Client: The target is 3-hexulose-6-phosphate isomerase from Methanococcales: MSKLEELDIVSNNILILKKFYTNDEWKNKLDSLIDRIIKAKKIFIFGVGRSGYIGRCFAMRLMHLGFKSYFVGETTTPSYEKDDLLILISGSGRTESVLTVAKKAKNINNNIIAIVCECGNVVEFADLTIPLEVKKSKYLPMGTTFEETALIFLDLVIAEIMKRLNLDESEIIKRHCNLL

The starting minibinder has 74 residues: GNDRFDEFARFDADDLLRELSEAEDDPDAYAAYYRRVLGPDAEYYDDDYYEKGLMSPLDLRIMILDYRAALRRQ

The two are predicted to dock like this:
Amino acid sequence: MSKLEELDIVSNNILILKKFYTNDEWKNKLDSLIDRIIKAKKIFIFGVGRSGYIGRCFAMRLMHLGFKSYFVGETTTPSYEKDDLLILISGSGRTESVLTVAKKAKNINNNIIAIVCECGNVVEFADLTIPLEVKKSKYLPMGTTFEETALIFLDLVIAEIMKRLNLDESEIIKRHCNLL
Amino acid sequence: GNDRFDEFARFDADDLLRELSEAEDDPDAYAAYYRRVLGPDAEYYDDDYYEKGLMSPLDLRIMILDYRAALRRQ
């Protein structure tokens, strides 16, 4: 048994993200995700529990880069419209509130992205699916390995957007809340 | 298009998904399935790293579902 078993599992899961940079099919999915983000009028993000916190991290970073980004169900979140994008974060792809949001969005447009580690029902509503296959461990319970990998993946998406749009940290600083 | 769609077109998409479900938990069965679907020269890398461009069962399932969705839009 490895003395660093959990660390090795986490590290190997993160290394799976290399597929988006080394494999043409997954490069194309990453490019499509980024193109949809840049093209969208407004960006809506949803997830439950820890996936919800990761979604909020991503929404804030997108706002820092100048995007109109929102987490579903908050006080300033506007109506979802034809030119908008929905990003769903659900490891199982079977979370009931995620499915409800997906169904409502599908009646409005065909611009739904699902980030998953299992091929659950949400995939049937998604127009683009980003699979993050992760190994689990006894001491990395429930969605832990998916959630940490998704956070890092979405931070890498931010990095790619910054490079493509020639944005730097000054864009983030000027939009960050200055009341604290 | 997706380059893998040409490989999938030799088969019925629902059959591909069912057969993947039958093979995915056995590494030897999955390797045989992988080569049958993607070609006899397709590399199979049996650890968790995707350095040679091999697809996990999850990755391959999503690609087959993308293919089936594209057929249904035709």

Where does it sit?

Consultant: Its fourth helix lies across the target's helical residues Lys19, Glu25, Trp26 and Lys29, a strand carrying Thr129 and Pro131, and the Cys117 to Cys119 loop. Its first helix and a loop add contacts. All structures and binding effects here come from computation, not experiment.

Client: Call the best design so far the template. What about S56M+L65P? The binder's loop residue Ser56 hydrogen-bonds to target Glu133, and Leu65 in helix 4 grazes target Cys119 and Val123.

Consultant: Predicted affinity falls, and no reliable pose emerges. Methionine gives up the hydroxyl and proline may disrupt the helix, but their effects can't be separated.

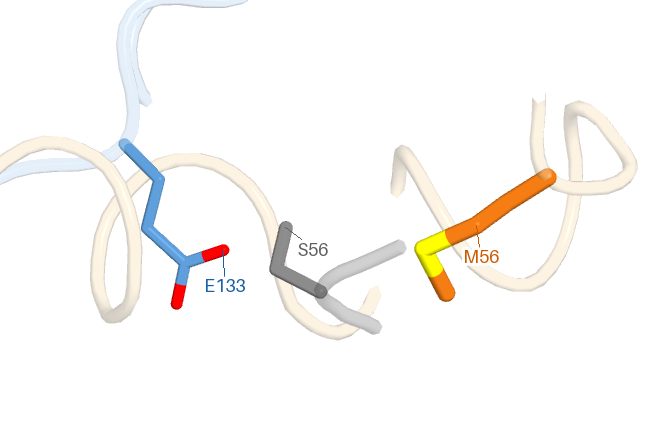
S56M is overlaid on the template's pose near target Glu133, with the old side chain gray, the new one orange and target residues blue. Dashes in these pictures mark polar contacts in a single prediction; a bond that most other predictions lack is treated as absent in the text.

Client: And D66V? Asp66, in helix 4, forms a salt bridge with target Lys29.

Consultant: This is expected to reduce affinity, and the binder's placement becomes uncertain. Valine cannot pair with lysine's charge, which probably accounts for the loss.

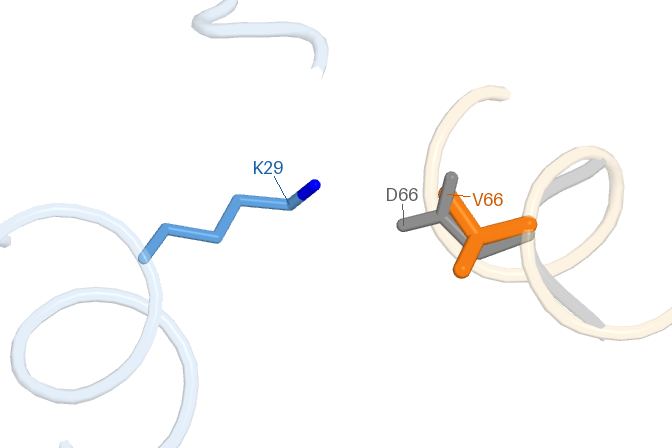
D66V is overlaid on the template's pose beside target Lys29.

Client: Leu58, in the same helix, nestles against target Cys117, Glu118, Cys119, Pro131 and Glu133. What does L58K do?

Consultant: Predicted affinity decreases, with no dependable pose. Despite the nearby glutamates, partly burying a charge beside cysteine and proline may be costly.

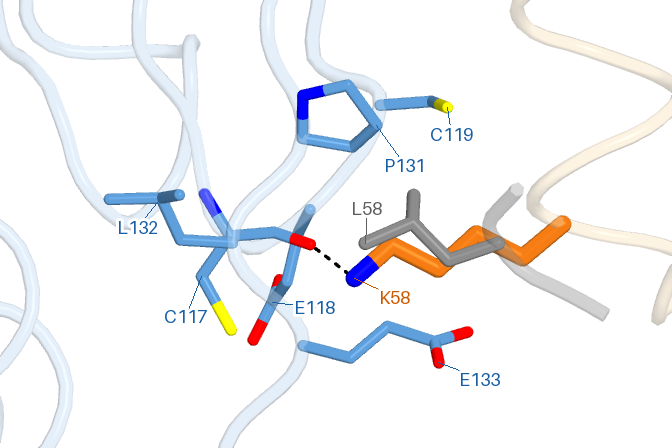
L58K is shown with target residues including Cys117, Glu118 and Pro131.

Client: What about L58Y, putting a ring among those same neighbors?

Consultant: Predicted affinity falls, and the contacts are unresolved. Tyrosine may be too bulky and rigid for the space leucine occupies.

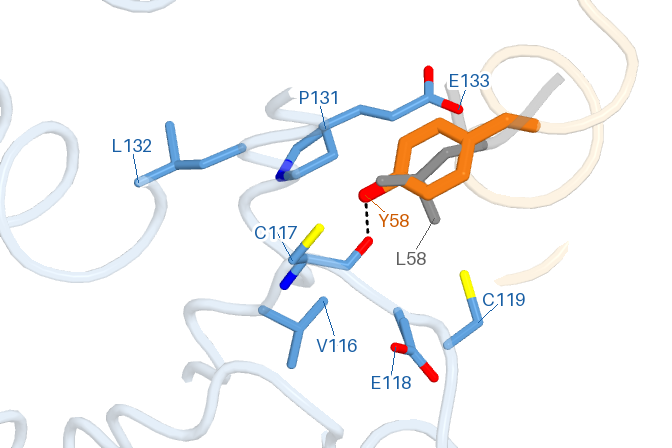
L58Y is shown with target residues including Val116, Cys119 and Pro131.

Client: And a small side chain there, L58S?

Consultant: That is also expected to reduce affinity, again without a trustworthy pose. Serine probably supplies too little nonpolar surface. Together, these substitutions suggest that both leucine's size and its hydrophobicity suit this spot.

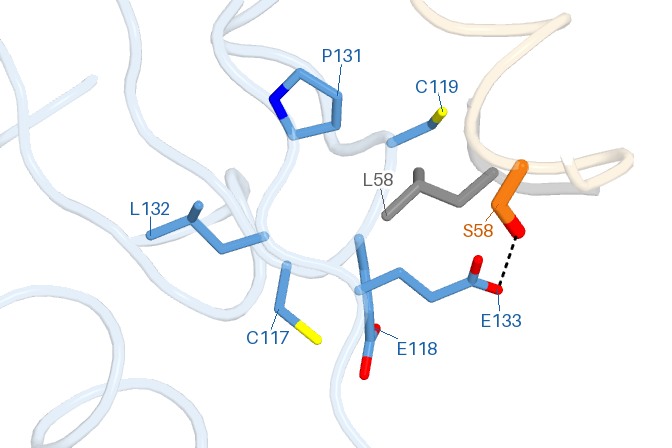
L58S is shown with target residues including Cys117, Cys119 and Pro131.

Client: The binder's neighboring Asp59 touches target Trp26 and forms a salt bridge with Lys19. How does D59R fare?

Consultant: Predicted affinity decreases, so the starting design remains the template. No clear pose emerges, but the reversal likely replaces attraction to Lys19 with repulsion.

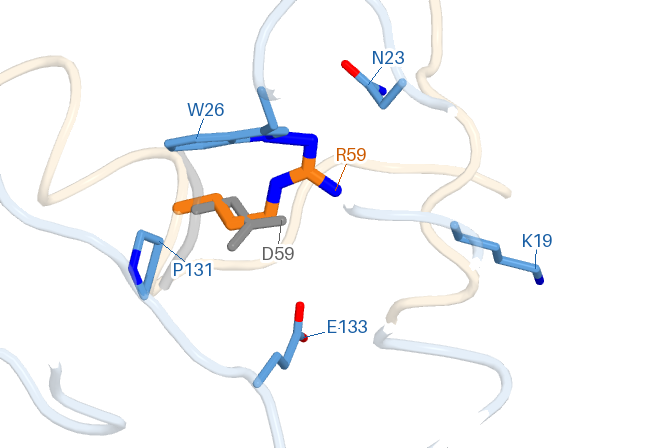
D59R is shown with target residues including Lys19 and Trp26.

Client: What about S56N+I62V? Ser56 has its hydrogen bond to target Glu133, and Ile62 in helix 4 rests against target Val123, Thr129 and Pro131.

Consultant: Predicted affinity rises, and this design becomes the template. Asn56 touches Glu133 without that bond, while Val62 keeps Thr129 and Pro131 and trades Val123 for target Trp26. Binder Leu65 now leans on target Cys119, and binder Arg68 forms a salt bridge with target Glu124. A smaller residue at 62 may let the helix settle differently, though neither substitution can take sole credit.

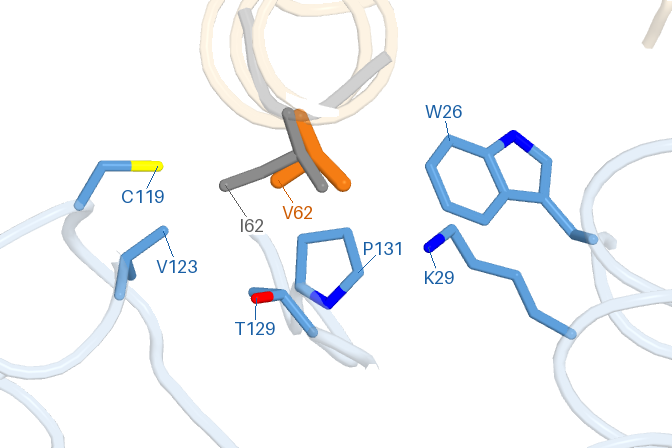
I62V is shown with target residues including Trp26, Val123, Thr129 and Pro131.

Client: With Val62 against target Trp26, Thr129 and Pro131, what does V62Y do?

Consultant: Predicted affinity falls sharply, and the binder can't be placed reliably. There is probably no room for a ring between the helix and the target's strand.

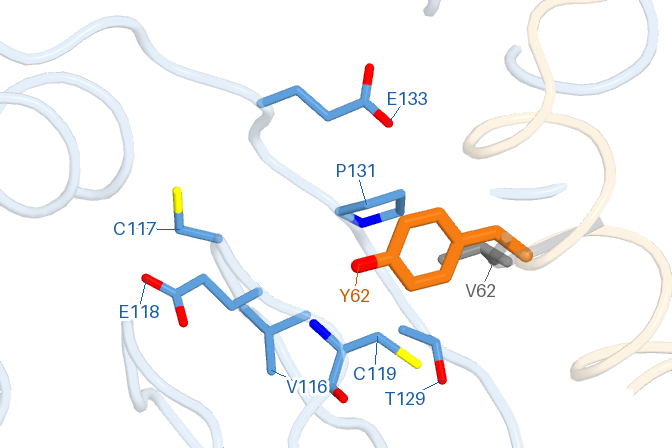
V62Y is shown with target residues including Cys119, Thr129 and Pro131.

Client: And V62S, replacing that same valine?

Consultant: Predicted affinity increases, and the template takes on Ser62. It still touches Thr129 and Pro131 and adds a hydrogen bond to target Lys29. Binder Leu65 gains target Val123, while binder Asp66 meets target Leu128 and hydrogen-bonds to the Thr129 backbone. Binder Asp59 loses its packing against target Lys19. A small polar side chain seems to fit the limited space while offering Lys29 a partner.

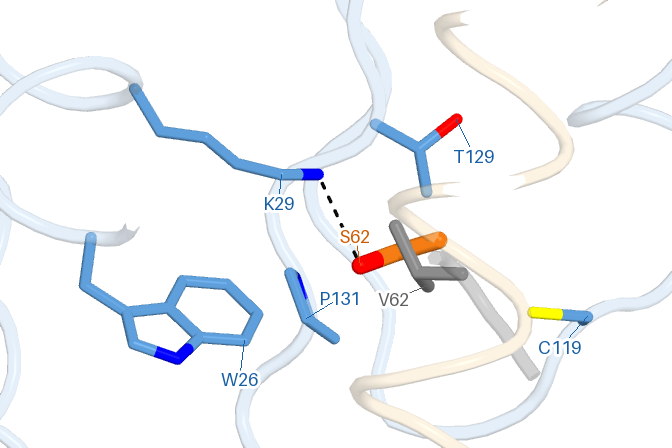
V62S is shown with target residues including Lys29, Thr129 and Pro131.

Client: How about R4K+M63K? Arg4 in helix 1 forms a salt bridge with target Glu25, and Met63 in helix 4 lies against target Glu25 and Trp26.

Consultant: The pair is expected to reduce affinity greatly, leaving no credible pose. Lysine preserves the charge at 4 but introduces one at 63, near target Trp26 and Lys29. That makes 63 the likelier cause, although this design doesn't isolate it.

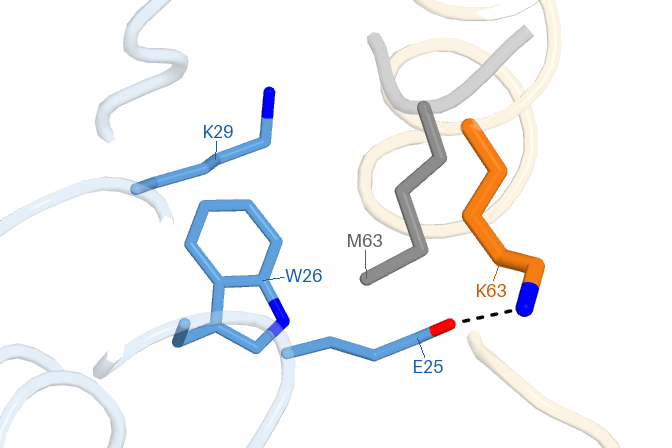
M63K is shown with target Glu25, Trp26 and Lys29.

Client: What if only that methionine beside Glu25 and Trp26 changes, as M63R?

Consultant: Predicted affinity decreases steeply. Arg63 forms a salt bridge with Glu25 but loses Trp26. Apparently an ion pair cannot replace nonpolar contact with the tryptophan.

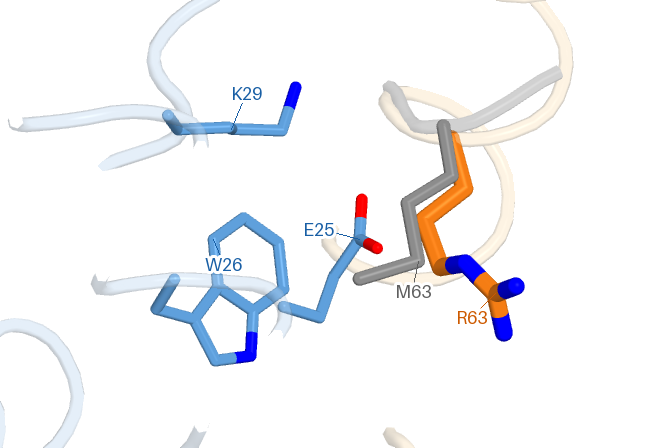
M63R is shown with target Glu25, Trp26 and Lys29.

Client: The template still has Arg4 paired with target Glu25, and Met63 against Glu25 and Trp26. What does R4L+M63F do?

Consultant: It is expected to enhance affinity, and both substitutions join the template. Leu4 touches Glu25 without the salt bridge, while Phe63 keeps methionine's partners and adds target Lys29. An aromatic ring plausibly suits the tryptophan and the hydrocarbon stretches of its charged neighbors, though Leu4 may contribute too.

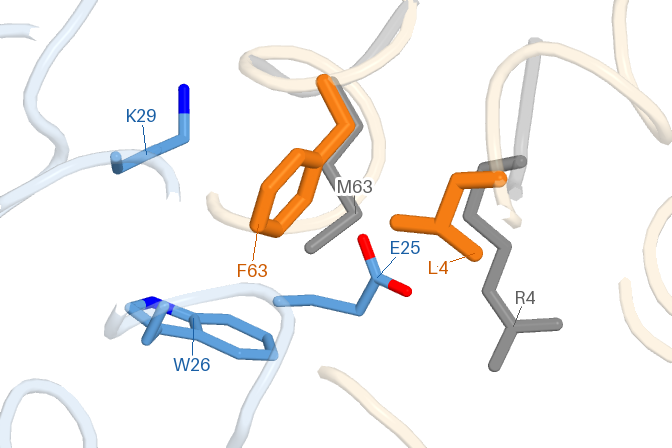
R4L+M63F is shown with target Glu25, Trp26 and Lys29.

Client: What about L4A, trimming the leucine that touches target Glu25?

Consultant: Predicted affinity is essentially unchanged, so the template keeps Leu4. Ala4 makes no lasting contact, but binder Phe5 now meets Glu25 and may compensate.

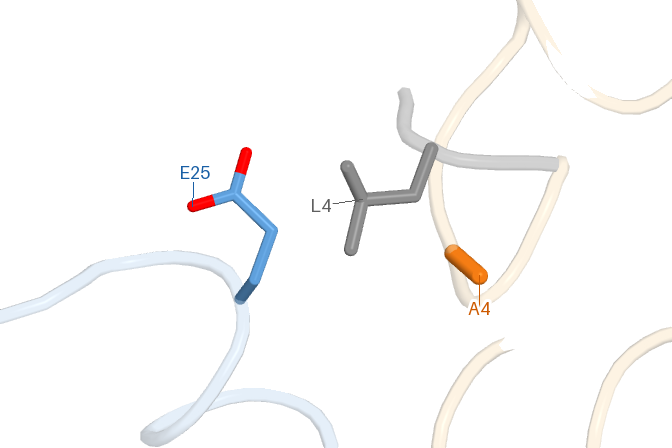
L4A is shown with target Glu25.

Client: Asp3, also in helix 1, only brushes target Glu25. How does D3R fare?

Consultant: Predicted affinity rises, and Arg3 enters the template. It forms a salt bridge with Glu25, probably turning mild repulsion between two acids into attraction.

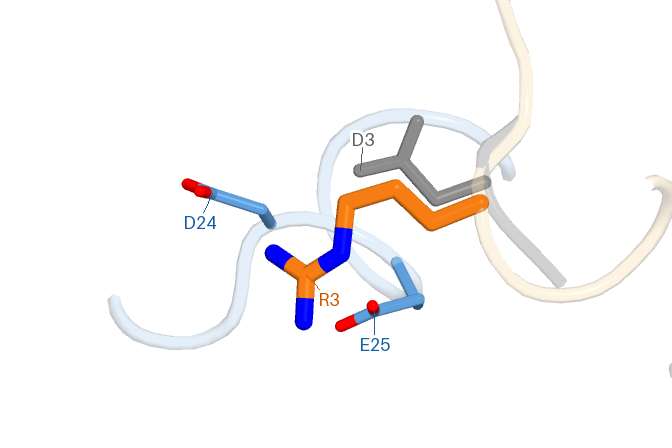
D3R is shown with target Asp24 and Glu25.

Client: And D46A? Asp46 sits in a binder loop with no persistent target contact.

Consultant: Predicted affinity increases, making this design the template. Ala46 merely grazes target Asn23, but binder Asp47 now touches target Trp26 and forms a salt bridge with Lys19. Binder Leu58 loses contact with target Glu133. Alanine's own contact doesn't explain the gain; removing a charge may let the loop reposition Asp47.

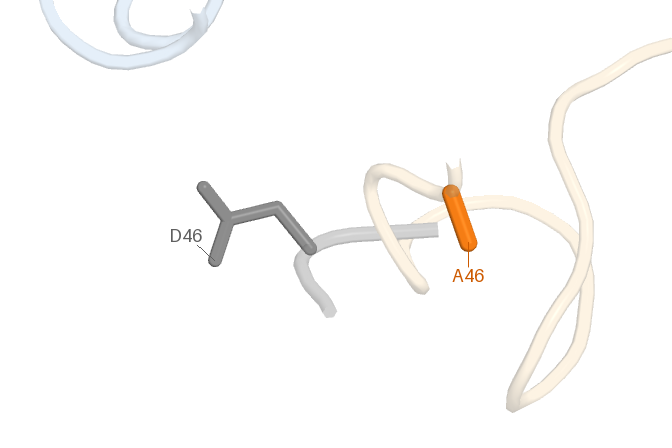
D46A is shown with the previous binder overlaid on the new pose.

Client: Which design is best overall?

Consultant: The one carrying D3R+R4L+D46A+S56N+I62S+M63F, whose predicted affinity is far above the start's and whose modelled interface is well defined: GNRLFDEFARFDADDLLRELSEAEDDPDAYAAYYRRVLGPDAEYYADDYYEKGLMNPLDLRSFILDYRAALRRQ

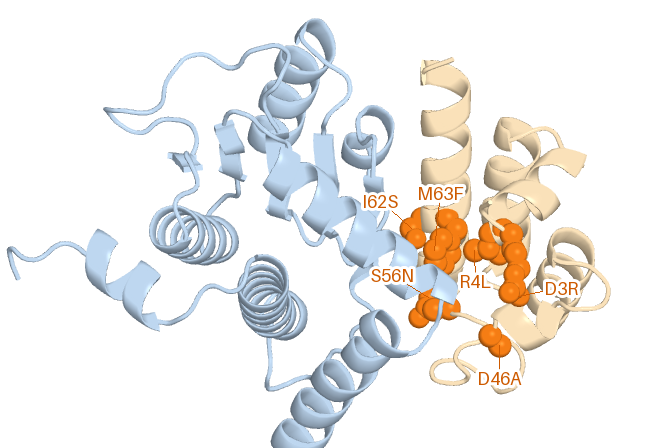
The final complex has the target in pale blue and the binder in pale orange, with side chains that differ from the start as orange spheres.

Client: So what does this target want from a binder?

Consultant: The predictions favor an interface carried by helix 4. It has leucine at 58 against the target's Cys117 loop and Pro131, a small residue such as serine at 62 over the strand, and a hydrophobic one such as phenylalanine at 63 beside Trp26. Aspartates at 59 and 66 pair with target Lys19 and Lys29.

Around that core, they favor binder Arg3 near target Glu25 and alanine at 46, with binder Asp47 and Arg68 reaching target Lys19 and Glu124. Position 4 accepts leucine or alanine. They disfavor lysine, tyrosine or serine at 58, bulk at 62, positive charge at 63, losing the acid at 59 or 66 and, less certainly, proline within helix 4.